# Mutating a minibinder against a bacterial DUF6228 family protein

Target, the DUF6228 family protein: MVEEDKTSPAVHVGGGRPRAIKLCFHRLTRSFPEEQDDSMRDFLVTAHSEAVQIEVTVRPWAGDGLDVFLAELAEEFRGWNGARIWRSLERDLTLSAEHAGSHVQLTWGLHDRLPDDEWHFEATTDHAPGEAMRNLAIEMRTFLESEPLE

Starting minibinder, 84 residues: GYRLPLNEDVTVIVDVWREGGRVKVDAEVEYRGEDPLTKKELHDVLEKLLVDVYYILEGYGLDEEEQFYLAYKVLRMFVAKINQ

Folding the sequences together gives this model.
């Protein structure tokens, strides 16, 4: 059971060693707060380590199925060939997944979104196949379905 | 209007005009495929449509928020019509 004291919903990825990149997905908000029944959302992704601090706003079309993508990777715990690719509609966030036998490598891209697309930053995180990937998928779904901030 | 051939089967016709000082949008869809678009195909078409609409809207003097709002309005119209 996740304790939801006074902390806003967030997903933390990576950071398994002192110098590793850690990603934080947080601050889900409504993209169009004046539209009563709109499902468009924004959220922040922060990547940090001792050497790096970067933050982007991600505007997926209703999450663009990031949680579904992660769940599908978790179901294929035995492995797959090559890279599996996900991207948000505006390509502000991208994800490339490779199965390396003993672990899944996730390469996260944080981008200057379309149409400009002038820069990007990439960071790789490693995950045990199966349950760790399933937990990440569940955490991401919980975040994406959470009540947006105002 | 602007005729946007997004792939072999999908063309979107986007109209943009001013009415009472406000910029308005409308979209019509021509679909030539036999089957509904797969999720991947839909995502690819939506991405291309979004980019094309952003370039069209650059000519109308909109701030970023208005441009984002109108671009996504076109996308919603497309989704509603392609699912007919």
């Amino acid at each position: 059971m996740v304790e939801e004291d006074k902390t806003s919903p967030a997903v933390h990825v990576g950071g398994g060693r002192p110098r590793a990149i850690k990603l934080c997905f947080h601050r889900l908000t409504r993209s169009f707060p004046e539209e009563q029944d709109d499902s468009m959302r924004d959220f922040l992704v922060t990547a940090h380590s001792e050497a790096v601090q970067i933050e982007v706003t991600v505007r997926p079309w209703a999450g663009d199925g990031l949680d579904v993508f992660l769940a599908e990777l978790a179901e294929e715990f035995r492995g797959w060939n090559g890279a599996r690719i996900w991207r948000s509609l505006e390509r502000d966030l991208t994800l490339s997944a490779e199965h390396a036998g003993s672990h899944v490598q996730l390469t996260w891209g944080l981008h200057d979104r379309l149409p400009d697309d002038e820069w990007h930053f990439e960071a790789t995180t490693d995950h045990a196949p199966g349950e760790a990937m399933r937990n990440l998928a569940i955490e991401m779904r919980t975040f994406l379905e959470s009540e947006p901030l105002e | 209007g602007y005729r946007l051939p997004l792939n072999e089967d999908v063309t979107v016709i986007v109209d943009v005009w001013r009415e009472g000082g406000r910029v308005k949008v409308d979209a019509e869809v021509e679909y030539r495929g036999e089957d509904p678009l797969t999720k991947k195909e839909l995502h690819d078409v939506l991405e291309k449509l979004l980019v094309d609409v952003y370039y069209i809207l650059e000519g109308y003097g909109l701030d970023e928020e208005e441009q984002f709002y109108l671009a996504y309005k076109v996308l919603r119209m497309f989704v509603a019509k392609i699912n007919q």

The site consists mostly of target loops, where hydrophobic Phe32, Trp61, Leu89 and Leu114 lie among charged residues such as Arg59 and Glu90. Binder helix 1 meets the loops around target Leu89 and Leu114, while helix 2 reaches target Phe32 and Trp61.

Every structure and effect described here is a computer prediction, not a measurement. Each candidate mutates the working design, the best binder so far.

## Candidate 1: p.Phe68Gln

What happens when glutamine replaces the binder's aromatic Phe68 in helix 2?

Result: Predicted affinity is about unchanged, and the starting design stays. Phe68 lies against target Ser31, Phe32 and Arg59, whereas Gln68 hydrogen-bonds to Arg59. The polar bond may roughly repay the lost packing.

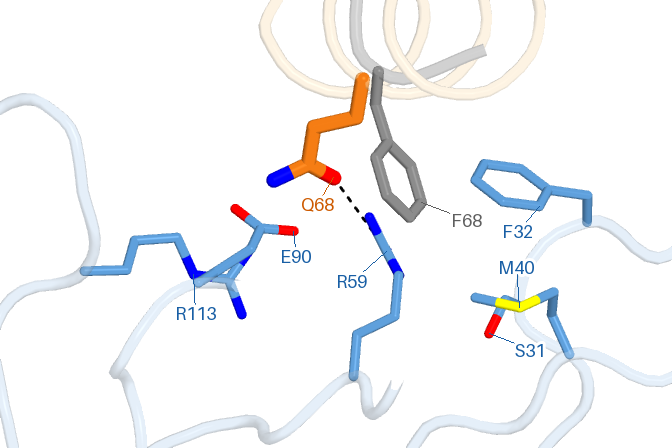
The p.Phe68Gln site (old side chain gray, new orange), with target residues including Phe32 and Arg59 in blue. Only one of the repeated predictions is pictured each time, with dashes for its possible hydrogen bonds; the discussion ignores those that don't recur across predictions.

## Candidate 2: p.Leu50Phe + p.Leu75Val

How does the binder fare with a larger side chain in helix 1 and a smaller one in helix 2?

Result: It ranks far lower. The original leucines touch target Leu89 and Glu90 (position 50) and Trp61 (position 75). The mutant cannot be placed reliably on the target, so contacts cannot explain the loss or divide the blame.

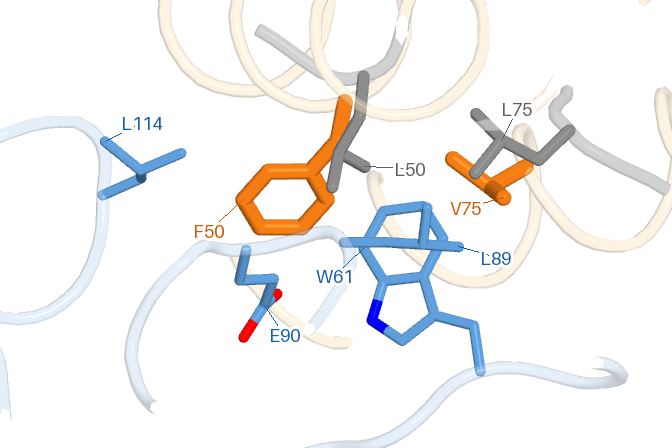
Mutations p.Leu50Phe + p.Leu75Val with target Trp61, Leu89 and Glu90.

## Candidate 3: p.Glu47Tyr + p.Leu75Ile

What follows from exchanging a helix 1 charge for a ring, and a helix 2 leucine for its isomer?

Result: Predicted affinity rises, and this becomes the working design. Binder Glu47 forms a salt bridge with target Arg91; Tyr47 instead rests against Arg91 and Glu90, still touching Leu114, while binder Asp44 takes over the bridge. Position 75 stays on target Trp61. Broader packing may help, but neither mutation is isolated.

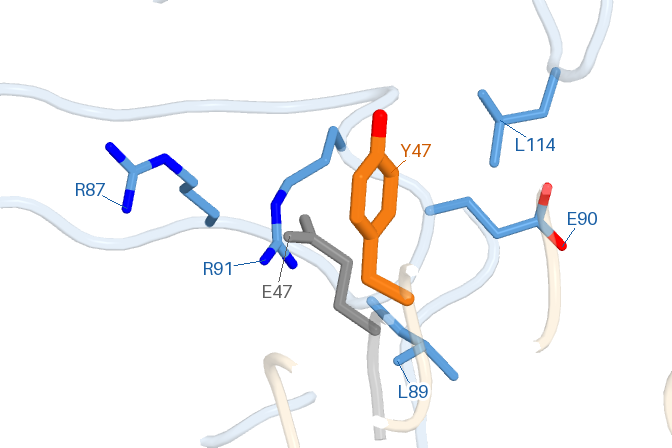
Mutation p.Glu47Tyr with target Glu90, Arg91 and Leu114.

## Candidate 4: p.His43Phe

How does phenylalanine compare with histidine at position 43 of helix 1?

Result: Predicted affinity falls sharply. In the working design, His43 hydrogen-bonds to target Asp64 and touches Leu89. Phe43 contacts target Arg87, Ser88 and Leu89 but cannot make that bond. Binder Asp44 and Tyr54 also lose their links to target Arg91 and Glu90, respectively, which probably adds to the cost.

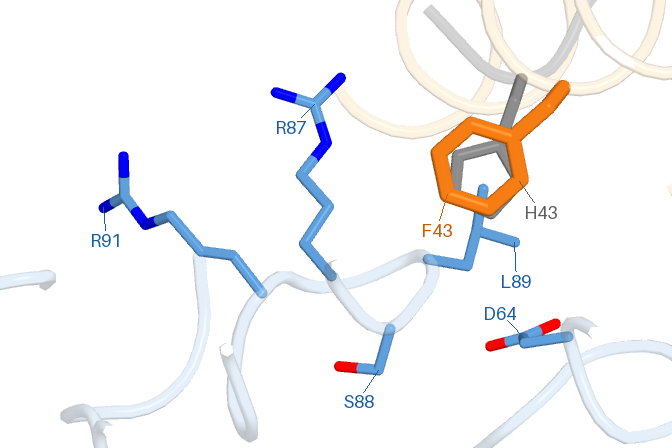
Mutation p.His43Phe with target Asp64, Arg87 and Leu89.

## Candidate 5: p.His43Phe + p.Phe68Arg

What if that phenylalanine comes with an arginine in helix 2?

Result: The pair ranks lower than the working design. Binder Phe43 touches target Asp64 without histidine's hydrogen bond, while Arg68 adds a salt bridge to target Asp42. The loss is smaller than with p.His43Phe alone, suggesting partial compensation.

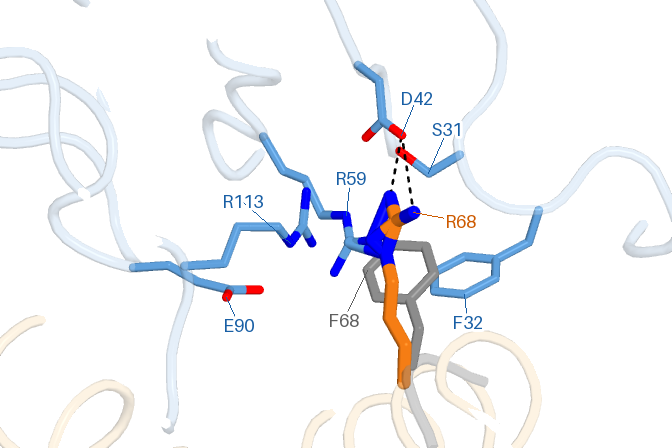
Mutation p.Phe68Arg with target Phe32, Asp42 and Arg59.

## Candidate 6: p.His43Leu

What does an aliphatic side chain do at binder position 43?

Result: Leucine is predicted to impair binding greatly. It gives up the hydrogen bond to target Asp64 and only grazes Leu89, apparently replacing neither histidine's polarity nor its packing.

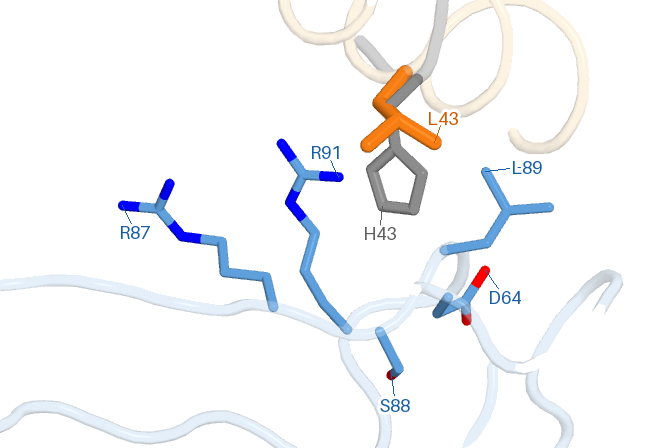
Mutation p.His43Leu with target Asp64 and Leu89.

## Candidate 7: p.Phe68Arg

How does the helix 2 arginine perform on its own?

Result: Predicted affinity increases, and Arg68 joins the working design. Like phenylalanine, it lies against target Phe32 and Arg59, though it leaves Ser31. Its charged tip pairs with target Asp42, which seems to outweigh sitting near the positive Arg59.

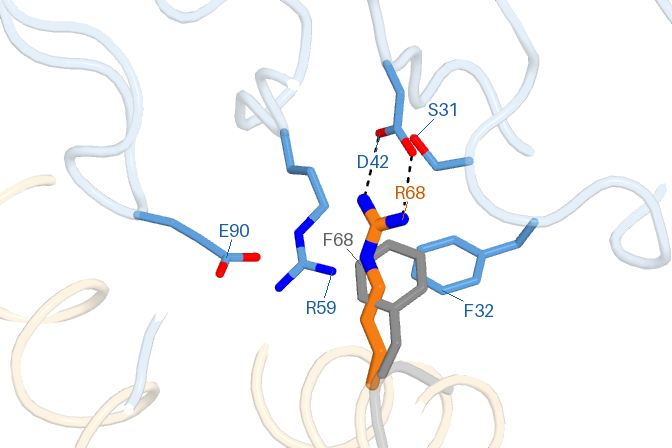
Mutation p.Phe68Arg with target Ser31, Phe32, Asp42 and Arg59.

## Candidate 8: p.Tyr54Met

What is the effect of flexible methionine in place of this helix 1 tyrosine?

Result: The mutation is predicted to destabilize the complex. Binder Tyr54 hydrogen-bonds to target Glu90 and contacts Leu114 and Pro115, whereas Met54 finds no lasting partner. Binder Arg68 also switches its salt bridge from target Asp42 to Glu90, so the effect may extend across both helices.

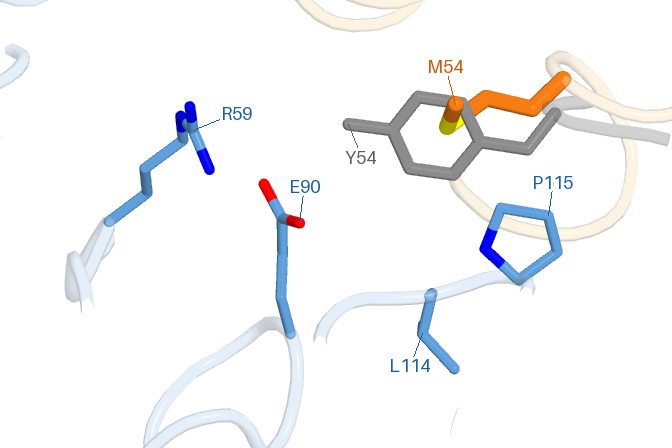
Mutation p.Tyr54Met with target Glu90, Leu114 and Pro115.

## Candidate 9: p.Tyr47Phe + p.Leu50Met

What happens when helix 1 takes phenylalanine at 47 and methionine at 50?

Result: Predicted affinity decreases. Phe47 keeps tyrosine's contacts with target Arg91 and Leu114 but trades Leu89 for Arg87. Met50 touches target Leu89 and Glu90, just as leucine does. These similar contacts do not explain the decrease.

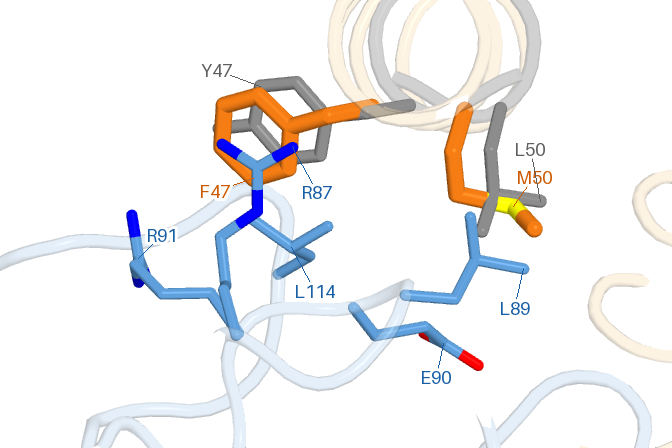
Mutations p.Tyr47Phe + p.Leu50Met with target Arg87, Leu89 and Glu90.

## Candidate 10: p.Tyr54Trp + p.Arg68Lys

How do a different aromatic in helix 1 and a different cation in helix 2 fare?

Result: The candidate ranks much lower. Binder Trp54 retains only target Pro115, losing the hydrogen bond to Glu90. Lys68 pairs with target Glu90 instead of Asp42 and leaves Phe32. Binder His43 also loses its bond to target Asp64. Either mutation, or both, could be responsible.

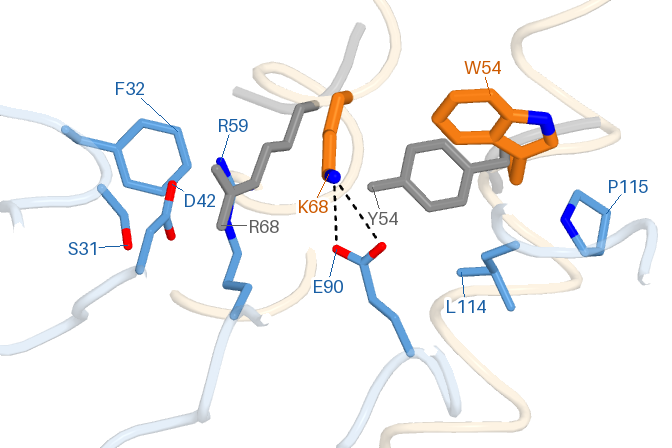
Mutations p.Tyr54Trp + p.Arg68Lys with target Asp42, Glu90 and Pro115.

## Candidate 11: p.Tyr69Lys

What does a positive charge do at position 69 of helix 2?

Result: The ranking holds about level, and binder Tyr69 stays. Both side chains touch target Phe32. Lysine exchanges tyrosine's packing and hydrogen bond with target Glu35 for a salt bridge to Glu34, plausibly an even trade on this acidic loop.

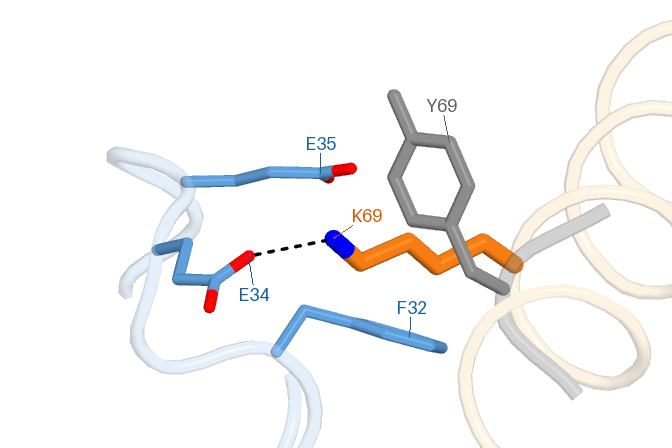
Mutation p.Tyr69Lys with target Phe32, Glu34 and Glu35.

## Candidate 12: p.His43Gln + p.Leu46His

What comes of placing glutamine and histidine one turn apart in helix 1?

Result: Together they are predicted to impair binding. Gln43 only brushes target Asp64, without histidine's hydrogen bond. His46 meets target Leu89 more fully than leucine does, but binder Tyr47 loses that contact. The missing bond is a plausible cause, though the mutations are not tested separately.

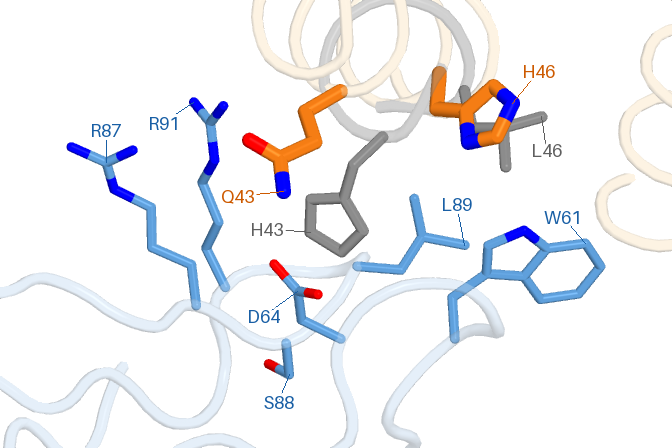
Mutations p.His43Gln + p.Leu46His with target Trp61, Asp64 and Leu89.

## Candidate 13: p.His43Tyr

How does a ring bearing a hydroxyl behave at binder position 43?

Result: Predicted affinity falls. Tyr43 still hydrogen-bonds to target Asp64, but both it and binder Tyr47 lose contact with target Leu89, and binder Tyr72 leaves target Trp61. The bond alone therefore seems insufficient; histidine's compact shape probably matters too.

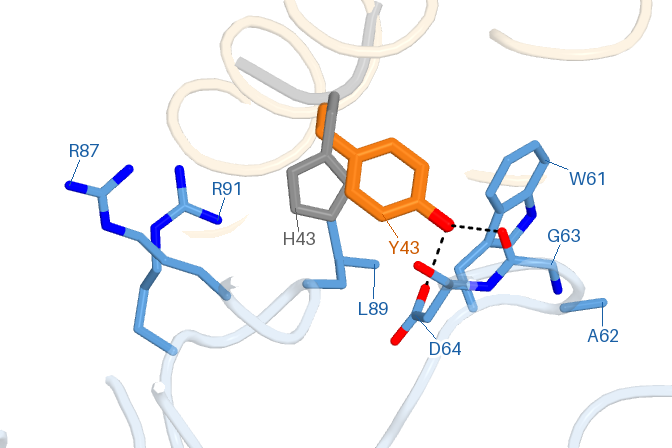
Mutation p.His43Tyr with target Trp61, Asp64 and Leu89.

## Candidate 14: p.Tyr47Phe + p.Tyr72Ser

What if a helix 1 tyrosine becomes phenylalanine and a helix 2 tyrosine becomes serine?

Result: Predicted affinity decreases steeply. Binder Tyr72 spans target Phe32, Met40, Trp61, Leu89 and Glu90, hydrogen-bonding to the last. Ser72 keeps only Phe32 and bonds to target Arg59, while Phe47 loses target Leu89. Removing the central ring may well be costly, but its share is not isolated.

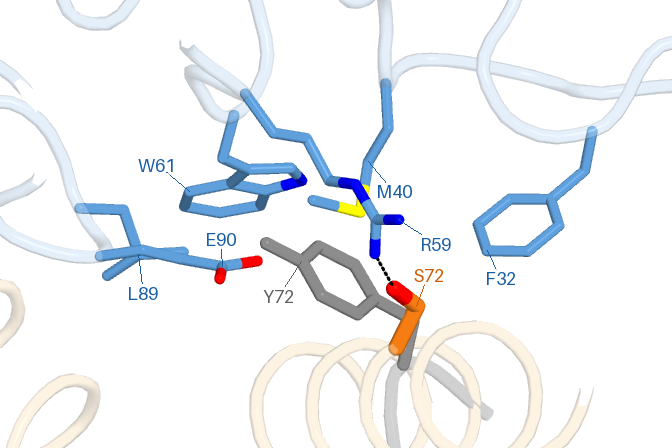
Mutation p.Tyr72Ser with target Phe32, Trp61 and Glu90.

## Candidate 15: p.Tyr47His

How does a smaller, polar ring compare at position 47 of helix 1?

Result: It ranks about the same, so Tyr47 stays. His47 still touches target Arg91 but replaces packing against Leu89 and Leu114 with a hydrogen bond to the Leu89 backbone. A polar contact can apparently stand in for bulk here.

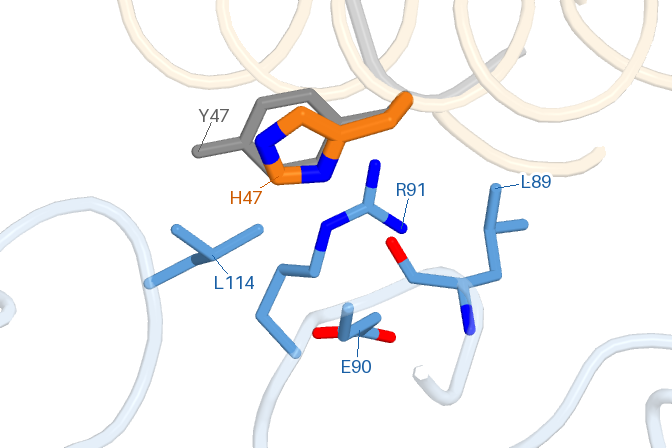
Mutation p.Tyr47His with target Leu89, Arg91 and Leu114.

## Candidate 16: p.Glu65Tyr

What happens when tyrosine replaces glutamate at position 65 of helix 2?

Result: The mutation is predicted to stabilize the complex and enters the working design. Binder Glu65 has no consistent target partner, whereas Tyr65 lies against target Phe32 and Pro33. Aromatic rings pack well against both residue types, so the gain probably comes from extending the interface. Binder Arg68 also gains a hydrogen bond to target Ser31.

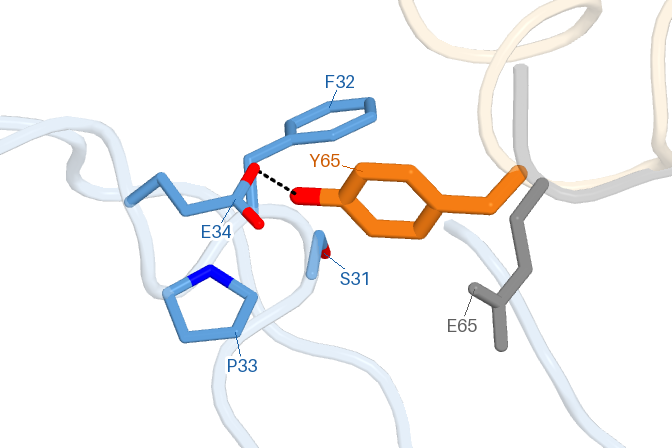
Mutation p.Glu65Tyr with target Phe32 and Pro33.

## Candidate 17: p.Tyr47Thr + p.Ile75Leu

What follows from threonine in helix 1 together with a return to leucine in helix 2?

Result: The pair ranks higher and is kept. Tyr47 rests against target Glu90, Arg91 and Leu114; Thr47 instead hydrogen-bonds to target Arg87 and the Leu89 backbone. Leu75 keeps isoleucine's contact with target Trp61 and adds Leu89. Binder Asp44 moves its salt bridge from target Arg91 to Arg87. Either mutation may contribute.

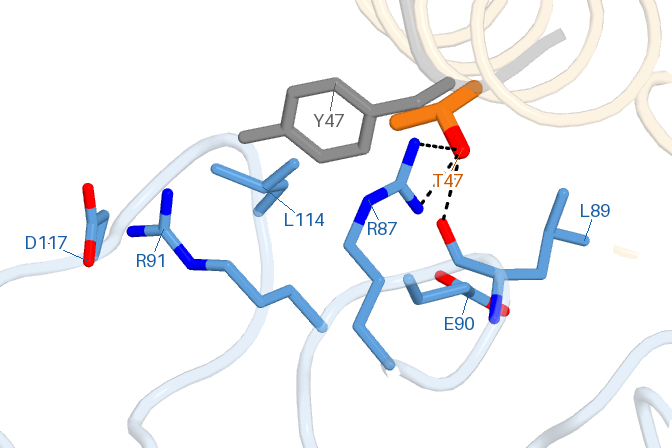
Mutation p.Tyr47Thr with target Arg87, Leu89 and Arg91.

## The design with p.Glu47Thr + p.Glu65Tyr + p.Phe68Arg

Candidate 17 is the overall best. It ranks far higher than the start, and its interface is predicted with confidence.

Final sequence: GYRLPLNEDVTVIVDVWREGGRVKVDAEVEYRGEDPLTKKELHDVLTKLLVDVYYILEGYGLDEYEQRYLAYKVLRMFVAKINQ

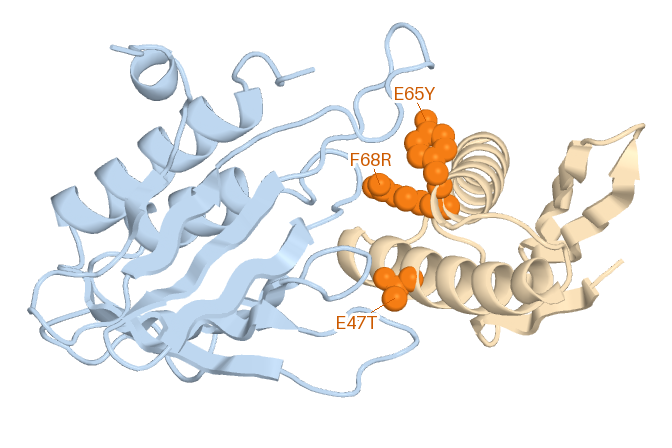
The final complex, with the target pale blue, the binder pale orange and side chains that differ from the start as orange spheres.

## What this target wants from a binder

On helix 1, the predictions favor histidine at 43, compact and able to bond to target Asp64, and tyrosine at 54, bonding to target Glu90. Position 47 is more permissive; the best design uses threonine, which reaches target Arg87 and the Leu89 backbone. Leucines at 50 and, on helix 2, at 75 cover the target's Leu89 and Trp61 patch.

Elsewhere on helix 2, they favor tyrosine at 65 against target Phe32 and Pro33, and arginine at 68 pairing with target Asp42. Binder Tyr72 appears to hold the center, while position 69 accepts tyrosine or lysine.

The predictions argue against replacing binder His43 or Tyr54 and, on evidence from paired mutations only, against shrinking Tyr72 or changing Leu50. Overall, they favor side chains that pack against these loops while also meeting a nearby polar partner.